# Designing a minibinder against Csm2

The target is the bacterial CRISPR system Cms protein Csm2.

Target sequence: MNERNFPQKRKSSVNPEEGWRSEVEKFLGKDFVQRVLNFHDLEIEEFKDFNNKIQKFVEDIANNITTSSLRKIYDLIKNSEDASDLVFKLPYMVYMVGKEKDAKREALGKLYIALKDPIENIKDERQVRNIKKFAEALVAYQKLYGGKEER

Starting binder sequence: QEKEEEEAKEALARFFQFLDEIYEENGFDPKDVEFQREQVANLPAKDPKKFRKLQIELMKLFLEDSDDDDSEELAAYLAELEEEEEEEEQ

A model of the two together, with the target as the first chain:
């Protein structure tokens, strides 16, 4: 396996993750990693506040992420059992982002960062479950705002 | 910590070399793969069956979204991993 021949969609700017992370933090807060990892353990007031932020984050990206792409990412996360499973799915998310361009690439890139940063900081099974609940919330709010292929 | 550990390190290195190529071809910094290596560095030695299962699942995902005719190397790698999985079921 010395040679790879994968589809190449287009060149992209070097290391766009800092820009995407800045946008994720603008919507979800600078402490979003810990809020995702503790999602269903947040006190009720903080939980309501964070859900409002998730809702606005999804509203920002919903028109540029297809229902099928988000469900595919959700299925990967739902079917993962532990941190190793989740980390192994990150390269596929990179592949999905790399295949897109312009607004779709930016939306998927922000979604990737919103998942990648918590996934890389998992310490126990409780946090795995919380990431799954976060992914559930992303799908639920996307249905509310609709992607291009929905409604 | 024996020959199996060395083979597991080689399998992990081969896998992440493959991922470096995916990252570069899609405009990502290969250093992102280095962090993921650290997250799973012990898995091939501790649980080689789980490592192979995860590789197979990932290769299937890539193959689903690739041009089928141009994905010959992906299919060959997947077939190799699946063959090794079958041999472990004595």
């Amino acid at each position: 396996m010395n040679e790879r021949n994968f589809p190449q969609k287009r060149k992209s700017s070097v290391n766009p993750e800092e820009g995407w992370r800045s946008e994720v933090e603008k919507f979800l807060g600078k402490d979003f990693v810990q809020r995702v990892l503790n999602f269903h353990d947040l006190e009720i007031e903080e939980f309501k506040d964070f859900n409002n932020k998730i809702q606005k984050f999804v509203e920002d990206i919903a028109n540029n992420i297809t229902t099928s792409s988000l469900r595919k990412i959700y299925d990967l996360i739902k079917n993962s059992e532990d941190a190793s499973d989740l980390v192994f799915k990150l390269p596929y998310m990179v592949y999905m982002v790399g295949k897109e361009k312009d607004a779709k690439r930016e939306a998927l890139g922000k979604l990737y960062i919103a998942l990648k940063d918590p996934i890389e900081n998992i310490k126990d099974e409780r946090q795995v479950r919380n990431i799954k609940k976060f992914a559930e919330a992303l799908v639920a709010y996307q249905k509310l705002y609709g992607g291009k292929e929905e409604r | 910590q024996e020959k199996e550990e060395e083979e597991a390190k080689e399998a992990l290195a081969r896998f992440f070399q493959f991922l470096d190529e995916i990252y570069e071809e899609n405009g990502f910094d290969p250093k992102d793969v280095e962090f993921q290596r650290e997250q799973v560095a012990n898995l091939p030695a501790k649980d080689p069956k789980k490592f192979r299962k995860l590789q197979i699942e990932l290769m299937k995902l890539f193959l689903e979204d690739s041009d089928d005719d141009d994905s010959e190397e992906l299919a060959a790698y997947l077939a190799e991993l699946e063959e090794e999985e079958e041999e472990e079921e004595q």

All structures and outcomes here are computed predictions rather than measurements, and real binding may differ.

## Helix 3 and the target surface around Tyr92

Round 1 makes Lys50→Arg, Leu61→Val and Glu73→Asp in the starting binder, our first reference (the best design so far). Lys50 forms salt bridges with target Asp82 and Asp85, Leu61 rests against target Leu76 and Tyr92, and Glu73 grazes target Arg4 and Asn5. The variant is predicted to bind worse. Arg50 keeps both bridges, but Val61 loses target Leu76 and Asp73 makes no lasting contact. Valine's poor fit to helices may contribute.

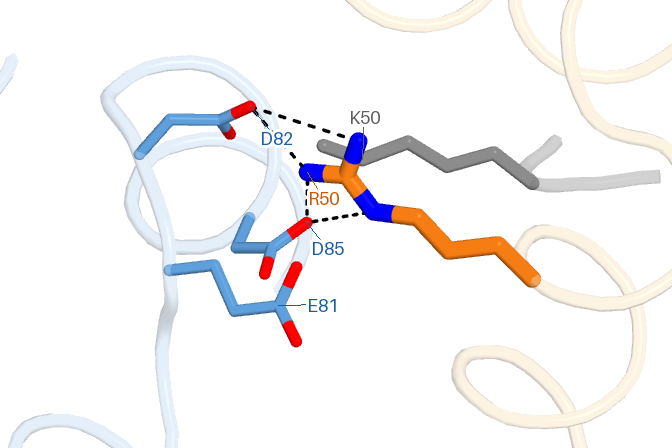
Lys50→Arg near target Glu81, Asp82 and Asp85, with the old side chain gray, the new one orange and target residues blue. The close-ups each come from a single predicted structure, whose polar contacts are dashed; some don't hold up in repeat predictions, and the text doesn't count them.

Round 2 combines Lys50→Asn, at the same salt bridges, with Ser66→Arg and Asp67→Val in a loop, where only Ser66 brushes target Tyr95. These edits are expected to hurt badly. Arg66 lies against target Tyr95, but Asn50 loses both bridges, and binder Asp65 loses its bridge to target Lys72. Weaker charge pairing is a likely cause.

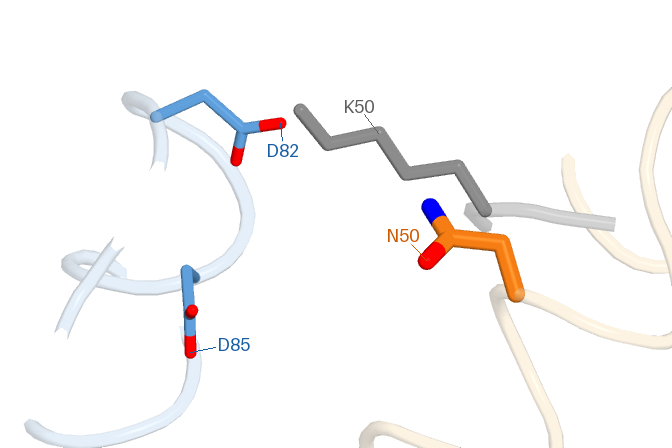
Lys50→Asn beside target Asp82 and Asp85.

Round 3 tries Gln55→Tyr and Leu58→Lys. Gln55 just reaches target Phe88, while Leu58 sits against target Pro91 and Tyr92. Predicted binding is far worse. The binder cannot be placed reliably, so there are no new contacts to interpret. Burying a charge among nonpolar rings would be costly, though the tyrosine may also matter.

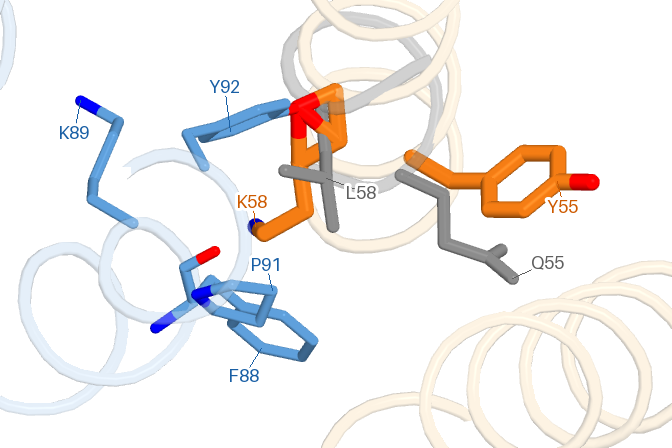
Leu58→Lys and Gln55→Tyr with target Phe88, Pro91 and Tyr92.

Round 4 makes Phe18→Ala, Phe35→Trp and Asp65→Gly. Phe18 touches target Phe6, and Phe35 touches target Glu120. Asp65 pairs with target Lys72, hydrogen-bonds to target Tyr92 and lies beside target Tyr95. The set is predicted to destabilize the complex. The binder shifts, and although Trp35 adds target Val87, Ala18 loses contact and Gly65 only skims target Tyr95. Losing the aspartate's polar links, with a flexible glycine now in the helix, plausibly contributes.

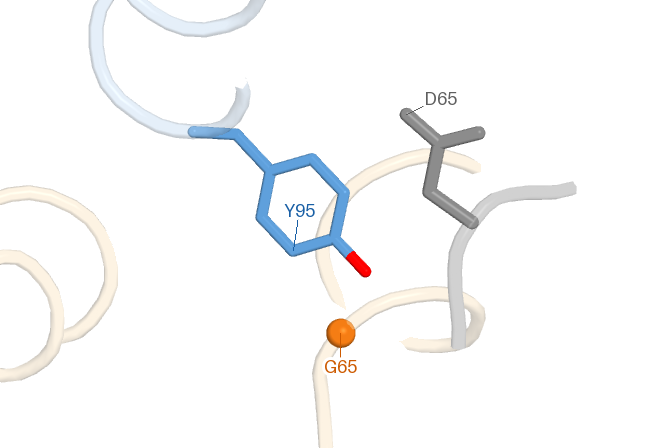
Asp65→Gly near target Tyr95, with the old binder overlaid on the new pose.

Round 5 introduces Val40→Ala and Phe62→Leu. Val40 contacts target Phe88, and Phe62 spans target Pro91, Tyr92 and Tyr95. The pair is expected to help, and this design becomes the reference. Ala40 retains its partner, and Leu62 keeps both tyrosines while releasing the proline. Binder Phe35 gains target Val87 and binder Leu54 gains target Ser84, though Lys50 loses its bridge to target Asp85. Smaller side chains may let the helices settle more comfortably.

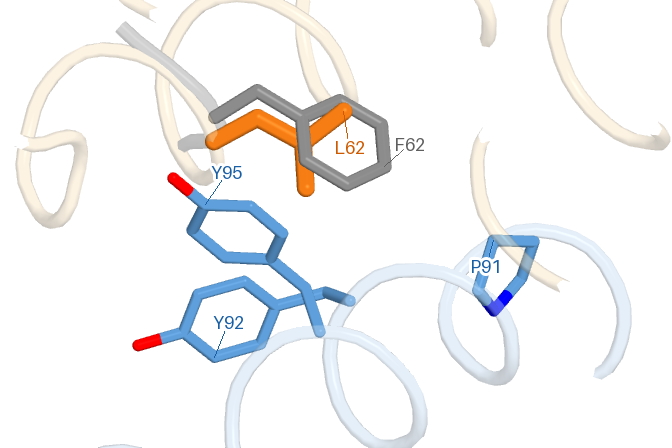
Phe62→Leu with target Pro91, Tyr92 and Tyr95.

Round 6 tests Asp29→Thr, Lys50→Leu and Leu58→Ala. Asp29 grazes target Asn15, Lys50 pairs with target Asp82, and Leu58 covers target Pro91 and Tyr92. This design is predicted to bind much worse. The binder shifts, with Thr29 still marginal, Leu50 out of contact and Ala58 reaching only the tyrosine. A missing salt bridge and an underfilled hydrophobic patch probably both count.

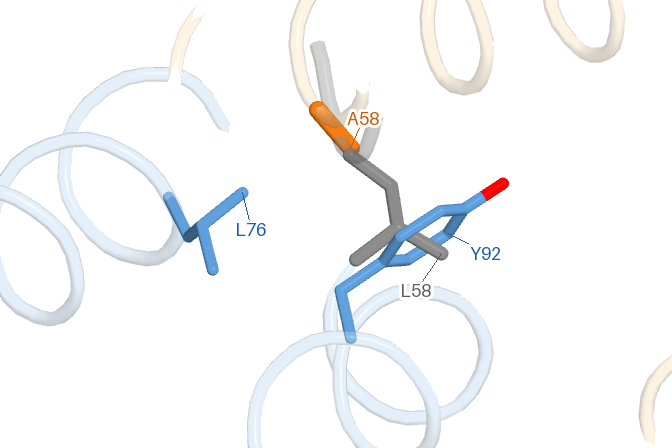
Leu58→Ala near target Leu76 and Tyr92, with the old binder overlaid on the new pose.

Round 7 pairs Leu58→Tyr, again facing target Pro91 and Tyr92, with Leu61→Val, whose leucine now touches target Lys89 and Tyr92. Strong destabilization is predicted. Tyr58 keeps both partners and Val61 keeps the tyrosine, but binder Phe51 loses target Phe88, and binder Leu54 loses target Ser84 and Asp85. The bulkier ring may pry this stretch of helix away.

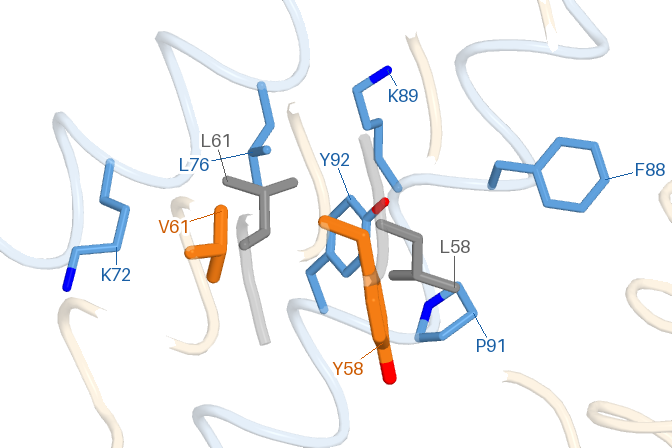
Leu58→Tyr and Leu61→Val among target Phe88, Lys89, Pro91 and Tyr92.

## Charged residues along helices 2 and 3

Round 8 makes Phe35→Arg and Asp65→Asn. Phe35 lies against target Val87 and Glu120, and Asp65 engages target Lys72, Tyr92 and Tyr95. Together the edits are expected to hurt. Arg35 forms a salt bridge with the glutamate but leaves the valine. Asn65 hydrogen-bonds to target Lys72 and Tyr92, without the former charge pairing. The new bridge apparently does not repay these losses.

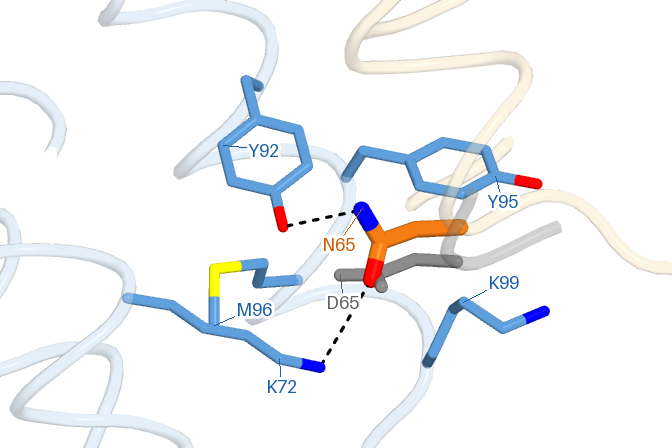
Asp65→Asn with target Lys72, Tyr92 and Tyr95.

Round 9 brings Glu25→Thr, Leu54→Phe and Glu57→Lys. Glu25 has no regular partner, Leu54 meets target Ser84, Asp85 and Phe88, and Glu57 pairs with target Lys89. The prediction is for worse binding. Thr25 stays free, Phe54 keeps the same neighbors, and Lys57 switches to target Asp85. Helix 2 even gains contacts, so the contacts do not readily explain the result.

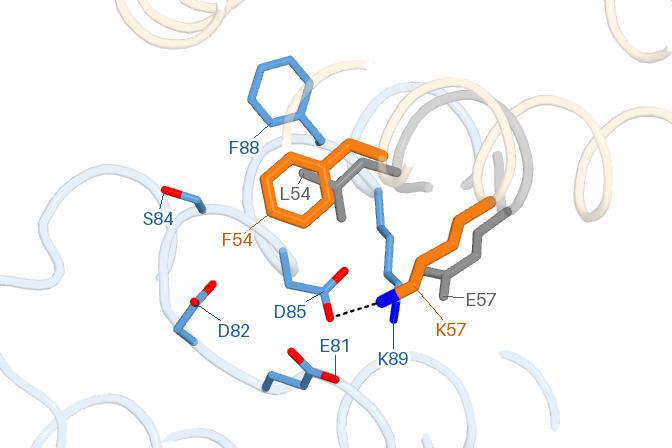
Leu54→Phe and Glu57→Lys near target Ser84, Asp85, Phe88 and Lys89.

## Around target Val87, Val94 and Tyr95

Round 10 tries Tyr23→Ala and Gln36→Trp. Tyr23 covers target Pro91 and Val94, while Gln36 touches target Val87. The complex is predicted to be far less stable. Ala23 loses contact, while Trp36 spreads over target Val87, Leu90, Pro91 and Val94. Reaching the same patch from another helix may not replace the tyrosine's fit, or the tryptophan may crowd it.

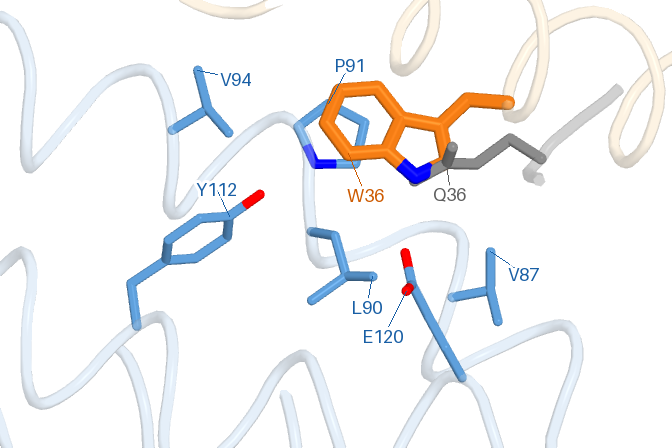
Gln36→Trp with target Val87, Leu90, Pro91 and Val94.

Round 11 makes Ile22→Gly, Glu24→Ile and Asp70→Trp. Ile22 skims target Pro91, Val94 and Tyr95, Glu24 touches target Lys11, and Asp70 hydrogen-bonds to target Tyr95. The combination is expected to hurt greatly. Gly22 and Ile24 make no lasting contact, and Trp70 leans on the tyrosine without that hydrogen bond. Binder Asn26 and Phe28 also lose partners, suggesting that glycine may unsettle the loop after helix 1.

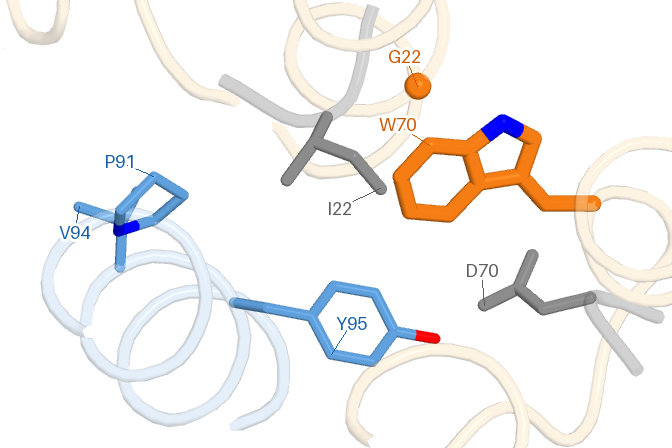
Asp70→Trp and Ile22→Gly around target Pro91, Val94 and Tyr95.

Round 12 combines Phe35→Tyr, Leu62→Ala and Asp67→Ser. Phe35 meets target Val87 and Glu120, Leu62 sits against target Tyr92 and Tyr95, and Asp67 brushes the latter. Much worse binding is predicted. Tyr35 adds a hydrogen bond to the backbone of target Glu120, but Ala62 scarcely reaches the tyrosines, Ser67 is free, and binder Asp70 loses its hydrogen bond. Alanine is probably too small for this site.

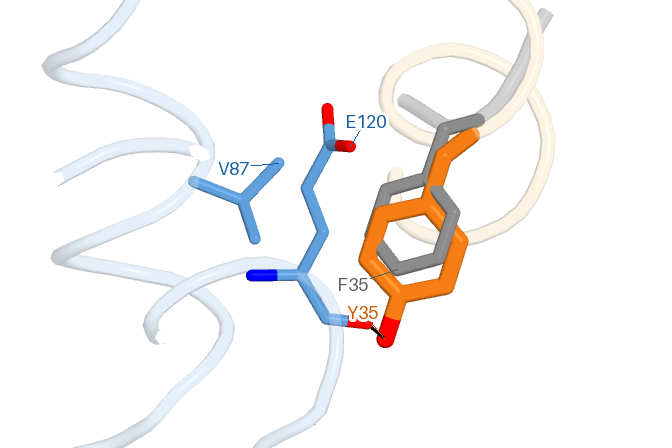
Phe35→Tyr beside target Val87 and Glu120.

## The loop after helix 1 and its surroundings

Round 13 tests Phe28→Val, Glu57→Lys and Leu61→Tyr. Phe28 nestles among target Glu17, Trp20, Val94, Val97 and Tyr112. Glu57 pairs with target Lys89, and Leu61 touches target Lys89 and Tyr92. The edits are predicted to destabilize the complex severely. Val28 retains only target Val94, Lys57 bridges to target Asp85 but sits near the like-charged lysine, and Tyr61 meets target Leu76 and Tyr92. An emptied hydrophobic pocket and charge repulsion are both plausible causes.

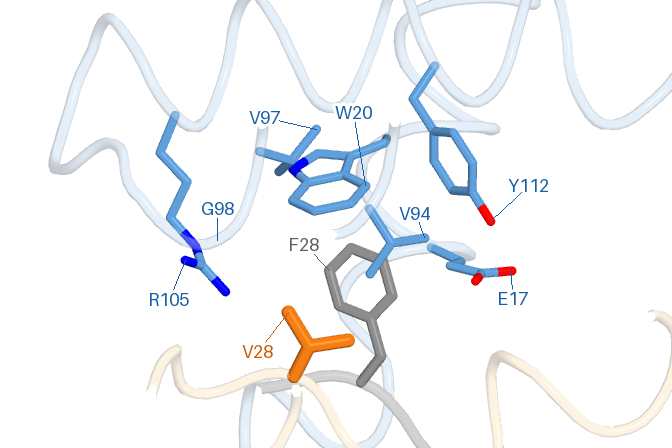
Phe28→Val among target Trp20, Val94, Val97 and Tyr112.

Round 14 makes Phe16→Leu and Glu24→Arg. Phe16 grazes target Phe88, and Glu24 rests on target Lys11. Predicted binding is essentially unchanged, and the reference stays. Neither new side chain holds a contact, which suggests that the old ones matter little, although gains along helix 2 could mask a cost.

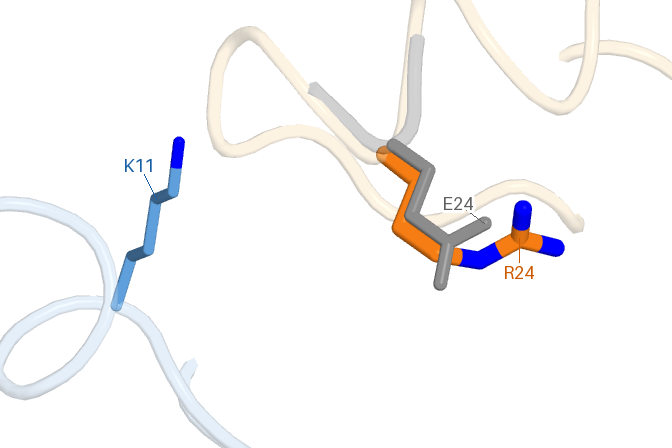
Glu24→Arg near target Lys11.

Round 15 introduces Ile22→Met, Gly27→Ala and Leu74→Phe. Ile22 only skims target Pro91, Val94 and Tyr95, Gly27 brushes target Pro16 and Arg105, and Leu74 has no regular partner. The design is predicted to bind better and becomes the reference. Met22 sits firmly against the residues isoleucine skimmed, Phe74 reaches target Tyr95, and Ala27 remains marginal. Binder Asp32 also gains a salt bridge with target Lys116. Longer nonpolar side chains likely close gaps around the tyrosine, though no edit is tested alone.

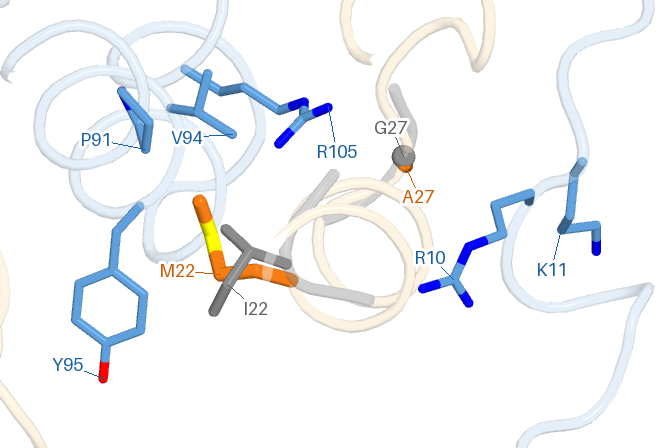
Ile22→Met and Gly27→Ala with target Pro91, Val94, Tyr95 and Arg105.

Round 16 tries Met22→Leu at that same patch, with Asp29→Ile and Phe35→Trp. Asp29 now hydrogen-bonds to target Asn15, and Phe35 touches target Val87 and Glu120. This set is expected to hurt. Leu22 loses target Val94, Ile29 keeps contact without the hydrogen bond, and Trp35 keeps both neighbors. The bridge to target Lys116 also disappears. Shorter reach and fewer polar links may outweigh the packing gained elsewhere.

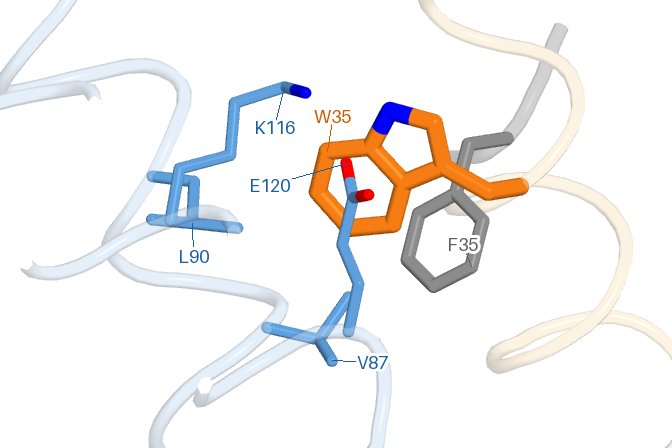
Phe35→Trp with target Val87, Leu90, Lys116 and Glu120.

Round 17 makes Glu24→Asp, Ala27→Ile and Leu61→Ala. Glu24 is now free of the target, Ala27 grazes target Arg10, Pro16 and Arg105, and Leu61 touches target Lys89 and Tyr92. The edits are predicted to stabilize the complex and are kept. Asp24 stays free, Ile27 settles against target Trp20 and Arg105, and Ala61 meets target Leu76 and Tyr92. Binder Asp29 gains a backbone hydrogen bond to target Glu17, although Asn26 in the same binder loop loses contacts. Isoleucine's added nonpolar surface is a plausible source of the gain, but the alanine may share in it.

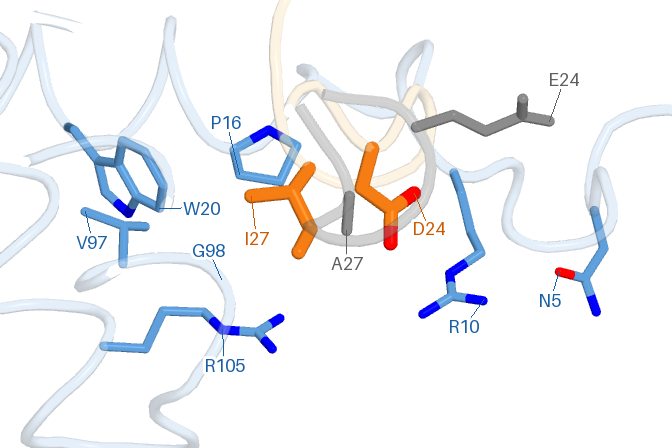
Ala27→Ile and Glu24→Asp near target Arg10, Pro16, Trp20 and Arg105.

## The interface as a whole

The round 17 design is the best overall, predicted to bind far better than the start, with a confidently modelled interface. It carries Ile22→Met, Glu24→Asp, Gly27→Ile, Val40→Ala, Leu61→Ala, Phe62→Leu and Leu74→Phe.

Final binder sequence: QEKEEEEAKEALARFFQFLDEMYDENIFDPKDVEFQREQAANLPAKDPKKFRKLQIELMKALLEDSDDDDSEEFAAYLAELEEEEEEEEQ

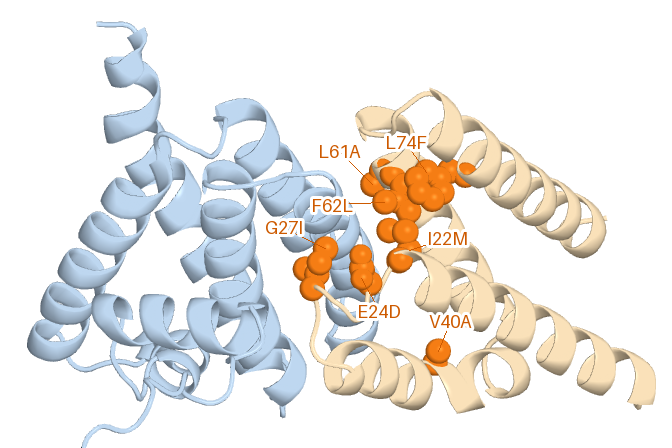
The final complex, with the target pale blue, the binder pale orange and side chains that differ from the start as orange spheres.

Because edits come in groups, the preferences at each position are inferences. The predictions favor closely fitted nonpolar cover over target Phe88, Pro91, Tyr92, Val94 and Tyr95. On the binder, that means leucines at 58 and 62, a long flexible side chain at 22 and aromatic rings at 23 and 74, with Phe15, Phe51 and Leu54 around the target phenylalanine. In the binder loop, they favor Ile27 against target Trp20 and Phe28 against target Val94, Val97 and Tyr112. Alanine suffices at binder positions 40 and 61, and no design replacing Phe35 comes out ahead.

Around this core, the predictions favor complementary charges: binder Asp32, Lys50, Glu57 and Asp65 opposite target Lys116, Asp82, Lys89 and Lys72, respectively. They disfavor designs that break these pairs, shrink binder Tyr23, Phe28 or Leu62, put glycine in a contacting helix, or make position 58 charged, tiny or bulky.